# Single-residue variants of a minibinder against a Gemmatimonadota DSP-PTPase

Target sequence: MSDAFQALARVPNACRLLPNIVTGGQPSTADLEAFREAGGGIVLDLRDPMEPRPIDEPATAARLDLDYVVIPVAVGTMTDATLERIHGVLRDAGDRPVFVHCGSGSRVGGALLPFLMLEHGLEEEDAIGQAMRVGLRSADLLEWGLGYARRRSG

Starting binder sequence: MKVRVRDVEPDKEGSAELVRRLRRSEPPFSIREGNTLAFLVEDAKGNPILGFVDPETLEAVAYAVSGKKLTEKELRFLKRFAKYLVKYDRALRQ

Modelled complex:
């Protein structure tokens, strides 16, 4: 998925996490247009609804024929069910390009850490390193993701 | 590799400016400050915690900009983030 990552390269903290999954912070309208032109797919937005919204992302995604999914990650929603929903979207995407974002990438790092461990077989230390590369900066987000993965391993 | 992190008194001067710089930083999300790598983590409410690791000695200090005492959970995360930064720094200098 080099085209989708290249299309999103100007997104803050843009990372290719997996062949079809690009992560990052807040996109612009132009970033989403480029993502669609590169064959995108799905936009998975982990932001809290009460955060500042620099663009009307639902309307932009609809206009561009992108699948737009909102699964908020915040203090009150850092549950197993939230991770199950996020991972479900990623799993059901198959090889379709997915852009997973929040404001800066920290919540994405926390949510995708267990996905890497449980569904892509990464060892814990390597998954933590990838989460930090994505932008994970919160102890609570790490414990959320890691705790979930550890309980589901084995 | 074993990194040691100590909770220290805040340096009230310069913390706000450093937080602003670190929030705009690119991967690996650190800024060199003298002999140390400065980095930013956040508590559950998004409040800044500054850390400084010496990549040669593997000693680090950290403080919440608010002045609150760091929790054990936060100290463990600070150790992990500092290890990530030291590994990245060593790879770049090879």
């Amino acid at each position: 998925m080099s085209d989708a990552f290249q299309a999103l390269a100007r997104v803050p903290n843009a990372c290719r996490l997996l062949p079809n999954i690009v992560t990052g912070g807040q996109p612009s309208t132009a970033d989403l247009e480029a993502f669609r032109e590169a064959g995108g797919g799905i936009v998975l937005d982990l932001r809290d609804p009460m955060e500042p919204r620099p663009i009307d992302e639902p309307a932009t995604a609809a206009r561009l024929d992108l699948d737009y999914v909102v699964i908020p990650v915040a203090v009150g929603t850092m549950t197993d069910a939230t991770l199950e929903r996020i991972h479900g979207v990623l799993r059901d995407a198959g090889d379709r390009p997915v852009f997973v974002h929040c404001g800066s990438g920290s919540r994405v790092g926390g949510a995708l850490l267990p996905f890497l461990m449980l569904e892509h077989g990464l060892e814990e230390e390597d998954a933590i390193g990838q989460a930090m590369r994505v932008g994970l900066r919160s102890a609570d987000l790490l414990e959320w993701g890691l705790g979930y993965a550890r309980r589901r391993s084995g | 590799m074993k990194v040691r992190v100590r909770d220290v008194e805040p340096d009230k001067e310069g913390s706000a400016e450093l937080v602003r710089r670190l929030r705009r930083s690119e991967p690996p999300f650190s800024i060199r400050e003298g002999n140390t790598l400065a980095f930013l983590v956040e508590d559950a409410k998004g409040n800044p915690i500054l850390g400084f690791v010496d990549p040669e000695t593997l000693e680090a200090v950290a403080y919440a900009v608010s002045g609150k005492k760091l929790t054990e959970k936060e100290l463990r995360f600070l150790k992990r983030f500092a290890k990530y930064l030291v590994k990245y720094d060593r790879a770049l200098r090879q």

The target was a DSP-PTPase phosphatase fused to NAD+ kinase domain-containing protein from Gemmatimonadota; the sequence may represent one domain. The site comprised helical residues from Glu125 to Arg133 and from Ala139 to Glu143, the intervening loop carrying Arg137, and Asn13 in a separate loop. The 94-residue binder faced it mainly through helix 2 and strands 2 and 3.

All structures and binding outcomes were computed predictions, not measurements. Each round introduced one binder mutation into the parent, the best design up to that point.

## Round 1: p.Phe81Tyr

Phe81, in binder helix 2, rested against target Met132. Modelled in complex with the target, the p.Phe81Tyr variant was seemingly a stronger binder and became the parent. Tyr81 kept the same partner, so the contacts did not explain the benefit of the added hydroxyl.

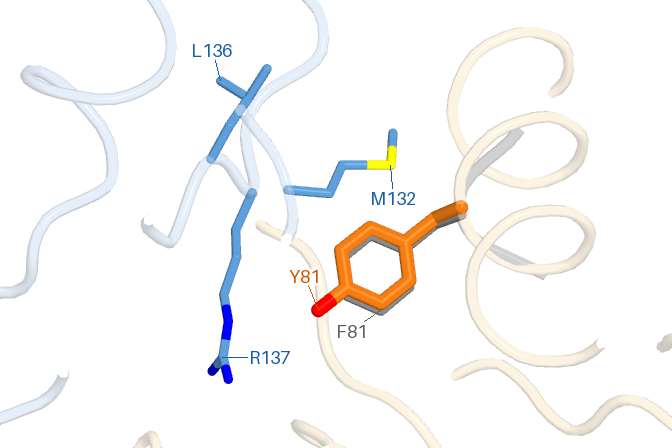
Binder p.Phe81Tyr, with the old side chain in gray, the new in orange, and target Met132, Leu136 and Arg137 in blue. Here and below, any dashes link polar atoms that lie close in one sampled model; only those that persist from model to model count as bonds in the text.

## Round 2: p.Glu42Leu

Glu42, in binder strand 3, formed a backbone-to-backbone hydrogen bond with target Arg137. When p.Glu42Leu was present, the binder's hold was predicted to loosen, and the parent was kept. The hydrogen bond survived, suggesting that the cost lay in removing a negative charge near the arginine.

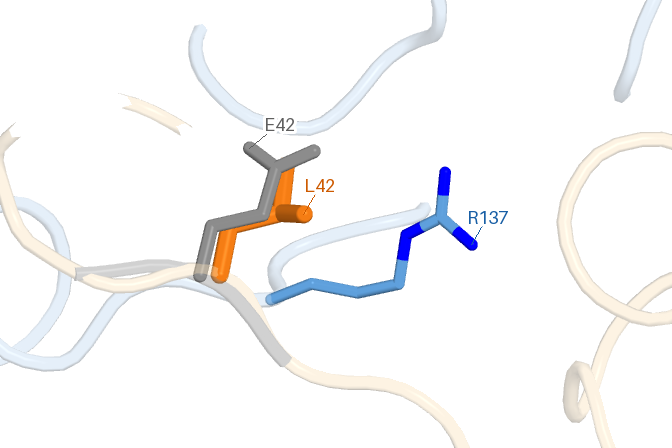
Binder p.Glu42Leu beside target Arg137.

## Round 3: p.Leu40Val

Leu40, also in binder strand 3, only grazed target Arg137. With p.Leu40Val, predicted affinity stayed about where it was, and the parent was unchanged. Valine made similarly marginal contact, so the larger side chain had probably contributed little to binding.

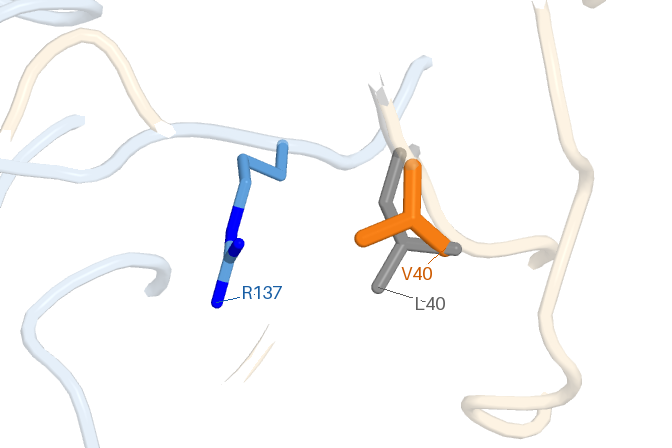
Binder p.Leu40Val beside target Arg137.

## Round 4: p.Phe29Arg

Phe29, in binder strand 2, lay against target Asn13, Arg133 and Arg137. The modelled p.Phe29Arg variant seemed no different as a binder and was not carried forward.

Arg29 contacted and hydrogen-bonded to target Asn13 and bonded to the backbone of Met132, Arg133 and Val134, but brought its positive charge near Arg137. Elsewhere, binder Tyr84 gained contact with target Arg133, and binder Phe77 lost target Leu136. Charge repulsion and the cost of shedding water may have offset the new bonds.

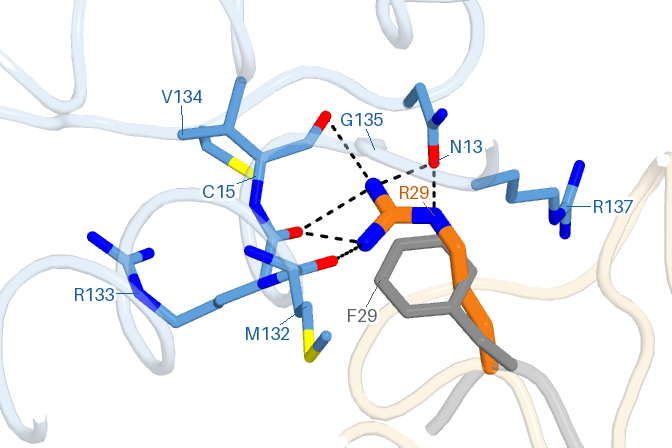
Binder p.Phe29Arg among target residues including Asn13, Met132, Arg133, Val134 and Arg137.

## Round 5: p.Tyr81Ile

The ring of binder Tyr81 leaned on target Met132. Once p.Tyr81Ile was present, the predicted hold loosened sharply, and tyrosine was retained. Ile81 still reached Met132, which suggested that a β-branched aliphatic group could not reproduce the broad fit of a ring against methionine.

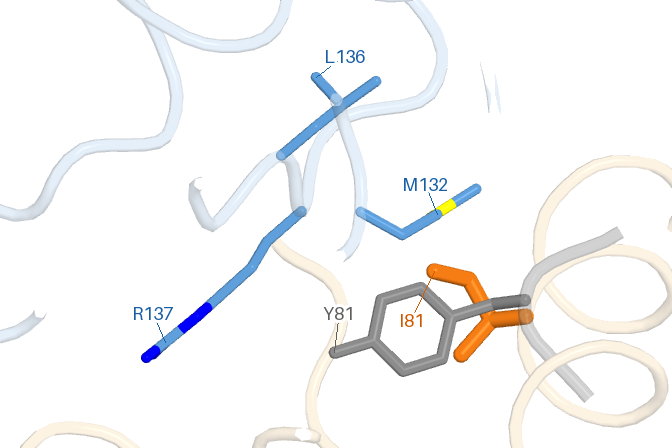
Binder p.Tyr81Ile with target Met132, Leu136 and Arg137.

## Round 6: p.Tyr84Trp

Tyr84, one turn further along binder helix 2, also touched target Met132. With p.Tyr84Trp, computed affinity rose, and the variant became the parent.

Trp84 spread across target Gly129, Met132 and Arg133 and hydrogen-bonded to the Gly129 backbone, although binder Phe77 lost contact with target Leu136. Because glycine has no side chain, it probably left room for the larger indole to lie against the helix and donate its NH to an exposed carbonyl.

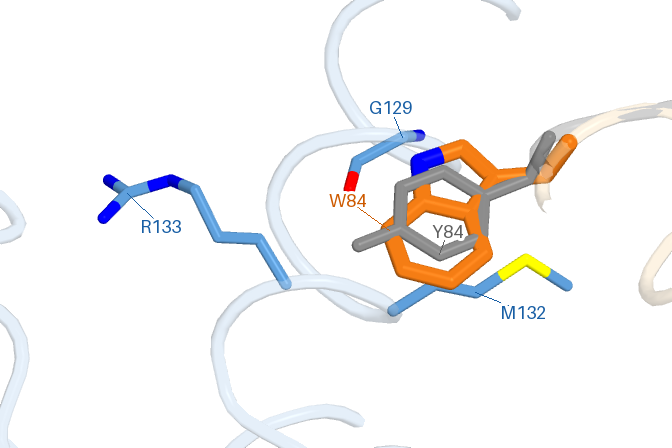
Binder p.Tyr84Trp with target Gly129, Met132 and Arg133.

## Round 7: p.Glu26Gly

Glu26, in a binder loop, made glancing contact with target Asn13. In the modelled complex, the p.Glu26Gly variant appeared to bind about as well as the parent, which was kept. Gly26 stayed at the fringe of Asn13. Binder Pro27 gained contact with that residue, while binder Val41 touched target Arg137 and binder Glu42 formed a salt bridge to it. Greater loop flexibility may have cancelled these gains.

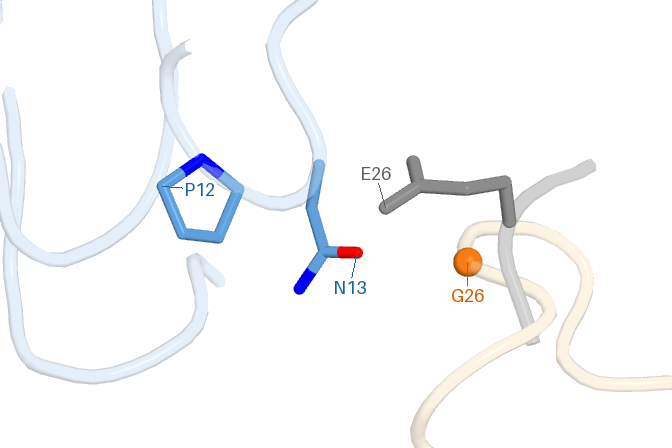
Binder p.Glu26Gly near target Pro12 and Asn13.

## Round 8: p.Phe29Trp

In this parent, binder Phe29 rested on target Arg133. When p.Phe29Trp was present, the predicted hold remained much the same, and the mutation was not adopted. Trp29 hydrogen-bonded to target Asn13 and lay against Asn13, Arg133, Gly135 and Arg137. Covering more of this largely polar patch apparently brought little net benefit.

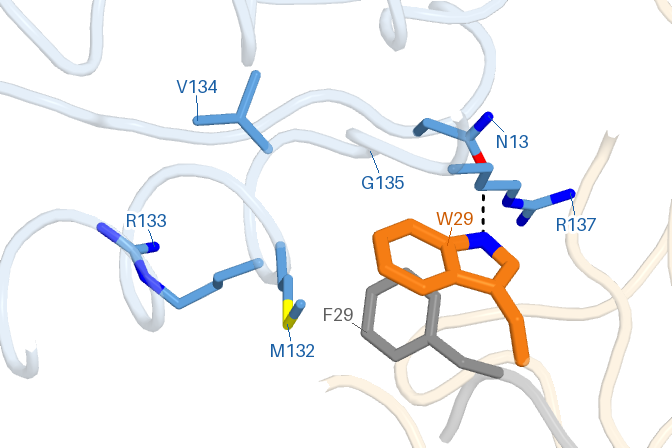
Binder p.Phe29Trp among target residues including Asn13, Arg133, Gly135 and Arg137.

## Round 9: p.Phe77Lys

Phe77, in binder helix 2, nestled among target Met132, Arg137, Ser138, Ala139 and Leu142. With p.Phe77Lys, predicted affinity fell steeply, and the parent stood. The variant could not be placed reliably on the target, so its contacts were unknown. A flexible, charged side chain presumably suited the partly hydrophobic pocket poorly.

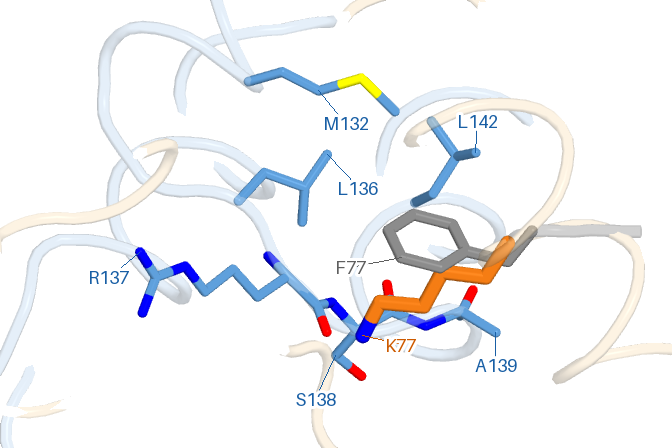
Binder p.Phe77Lys overlaid on the parent's pose, with target Met132, Leu136 to Ala139, and Leu142.

## Round 10: p.Phe77Val

The ring of binder Phe77 spanned the pocket from target Met132, past Arg137 and Ser138, to Ala139 and Leu142. The modelled p.Phe77Val variant was seemingly a far weaker binder and was set aside. Val77 reached only Ala139 and Leu142, although binder Glu42 gained contact with target Arg137. Hydrophobicity alone appeared insufficient without the bulk to fill the pocket.

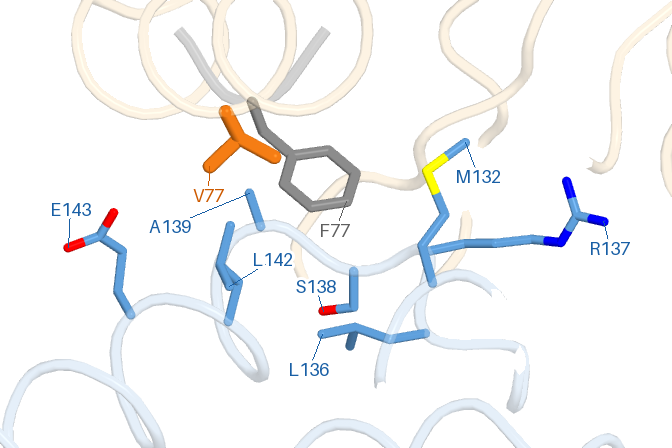
Binder p.Phe77Val among target residues including Met132, Arg137, Ala139 and Leu142.

## Round 11: p.Phe77Glu

The partners of binder Phe77 included the target's basic Arg137 as well as its nonpolar Met132 and Leu142. Once p.Phe77Glu was present, the binder's hold was expected to loosen greatly, and phenylalanine was retained. No dependable bound arrangement emerged. Together with lysine and valine, glutamate suggested a need for a large nonpolar group that neither charge could meet.

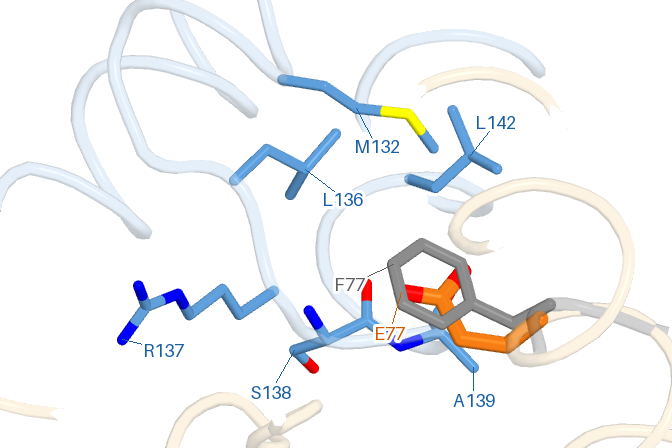
Binder p.Phe77Glu overlaid on the parent's pose, with target Met132, Leu136 to Ala139, and Leu142.

## Round 12: p.Tyr81Gln

Binder Tyr81 still lay against target Met132 in the parent. With p.Tyr81Gln, computed affinity dropped sharply, and the mutation was discarded. Gln81 merely brushed target Met132, Leu136 and Arg137, while binder Phe77 regained Leu136. As with isoleucine, loss of the aromatic face was the likely cause.

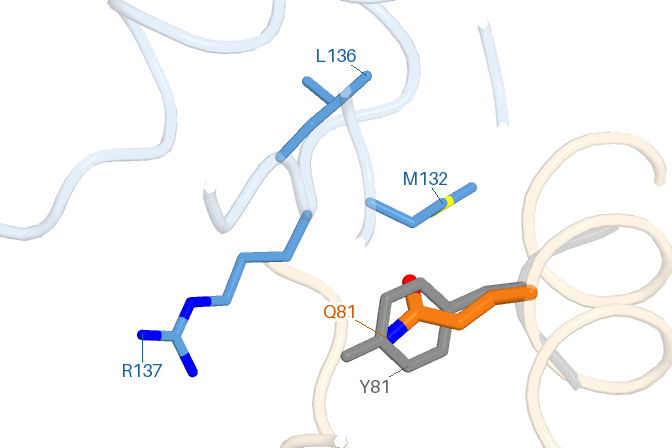
Binder p.Tyr81Gln with target Met132, Leu136 and Arg137.

## Round 13: p.Asp7Gln

Asp7, in binder strand 1, had no persistent contact with the target. The p.Asp7Gln variant, modelled in the complex, appeared to bind more strongly and became the parent. Gln7 likewise stayed off the interface, although binder Val41 gained contact with target Arg137. An indirect effect through charge or strand stability was possible, but the contacts established no mechanism.

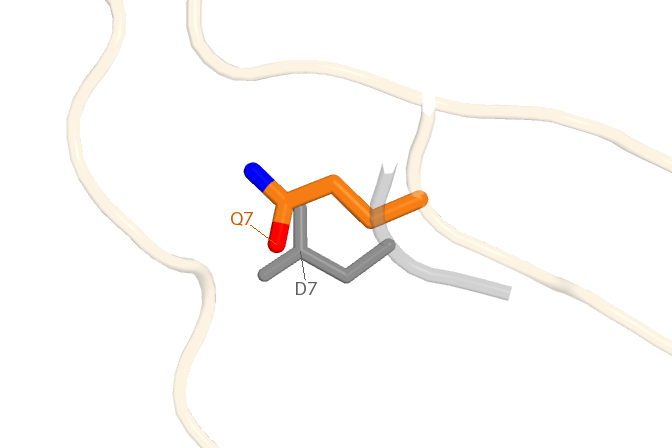
Binder p.Asp7Gln, with no target residue near enough to be drawn.

## Round 14: p.Phe29Met

Binder Phe29 now touched target Asn13 and Arg133. When p.Phe29Met was present, the predicted hold loosened, and the parent was kept. Met29 retained Asn13 but exchanged Arg133 for Arg137. Phenylalanine, arginine and tryptophan each offered a flat group and engaged Arg133, which may explain why they were tolerated, although the comparisons involved different parents.

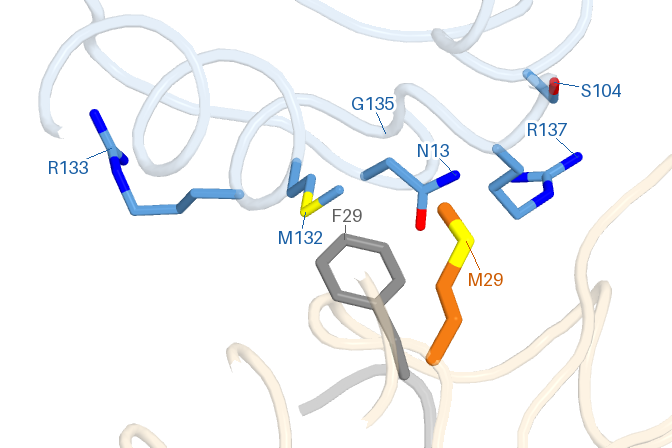
Binder p.Phe29Met among target residues including Asn13, Arg133 and Arg137.

## Round 15: p.Trp84Ser

Binder Trp84 covered target Gly129, Met132 and Arg133 and hydrogen-bonded to the Gly129 backbone. With p.Trp84Ser, predicted affinity fell far below that of the parent, which was retained.

Ser84 touched only Met132. Binder Phe77 and Arg80 both lost target Met132, and binder Ala44 lost target Asp140, whereas binder Pro27, Pro28 and Phe29 gained target Arg133, Met132 and Arg137, respectively. The indole therefore seemed both to supply contact surface and to help seat the binder.

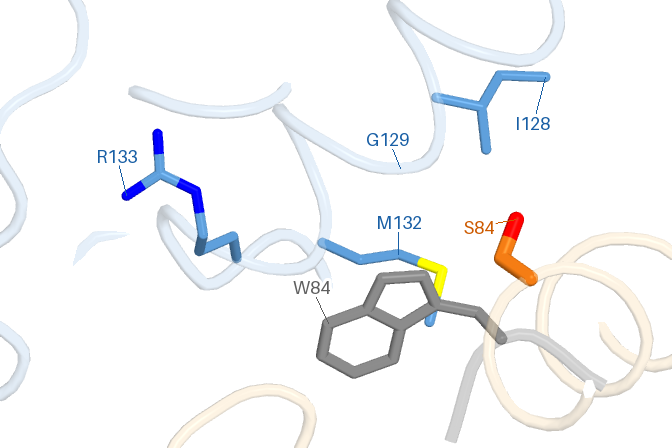
Binder p.Trp84Ser with target Ile128, Gly129, Met132 and Arg133.

## p.Asp7Gln + p.Phe81Tyr + p.Tyr84Trp

The best design carried these three mutations and was predicted to bind far more strongly than the start, with a confidently modelled interface.

Final binder sequence: MKVRVRQVEPDKEGSAELVRRLRRSEPPFSIREGNTLAFLVEDAKGNPILGFVDPETLEAVAYAVSGKKLTEKELRFLKRYAKWLVKYDRALRQ

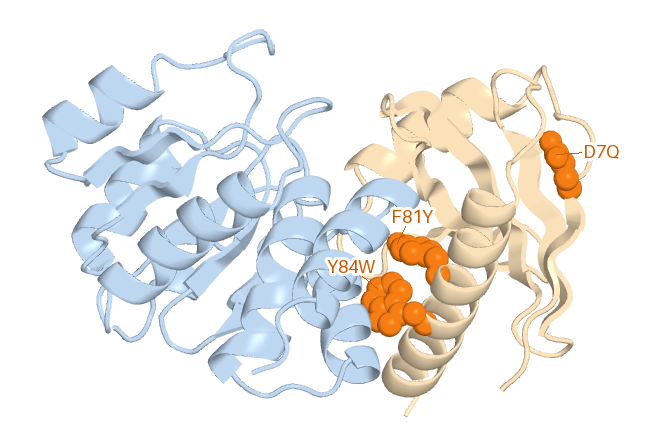
The final complex, with the target in pale blue, the binder in pale orange and side chains differing from the start as orange spheres.

## What the predictions favored

The predictions favored aromatic residues on binder helix 2 gathered around target Met132: phenylalanine at 77 to fill the pocket extending to Leu142, tyrosine at 81, and tryptophan at 84 to cover Gly129 and bond to its backbone. Every nonaromatic replacement tried at these positions, whether aliphatic, polar or charged, carried a large predicted penalty, making loss of a ring the main change to avoid.

Around this core, the models preferred glutamate to leucine at binder position 42, beside target Arg137, and a flat side chain to methionine at position 29, where extra hydrogen bonds brought no gain. Binder positions 26 and 40 tolerated smaller residues, and glutamine was favored over aspartate at position 7, away from the interface. The final model also had salt bridges from binder Lys73 to target Asp140 and Glu143 and from binder Arg80 to target Glu125, suggesting that basic residues suited the site's acidic flanks, although neither position was varied.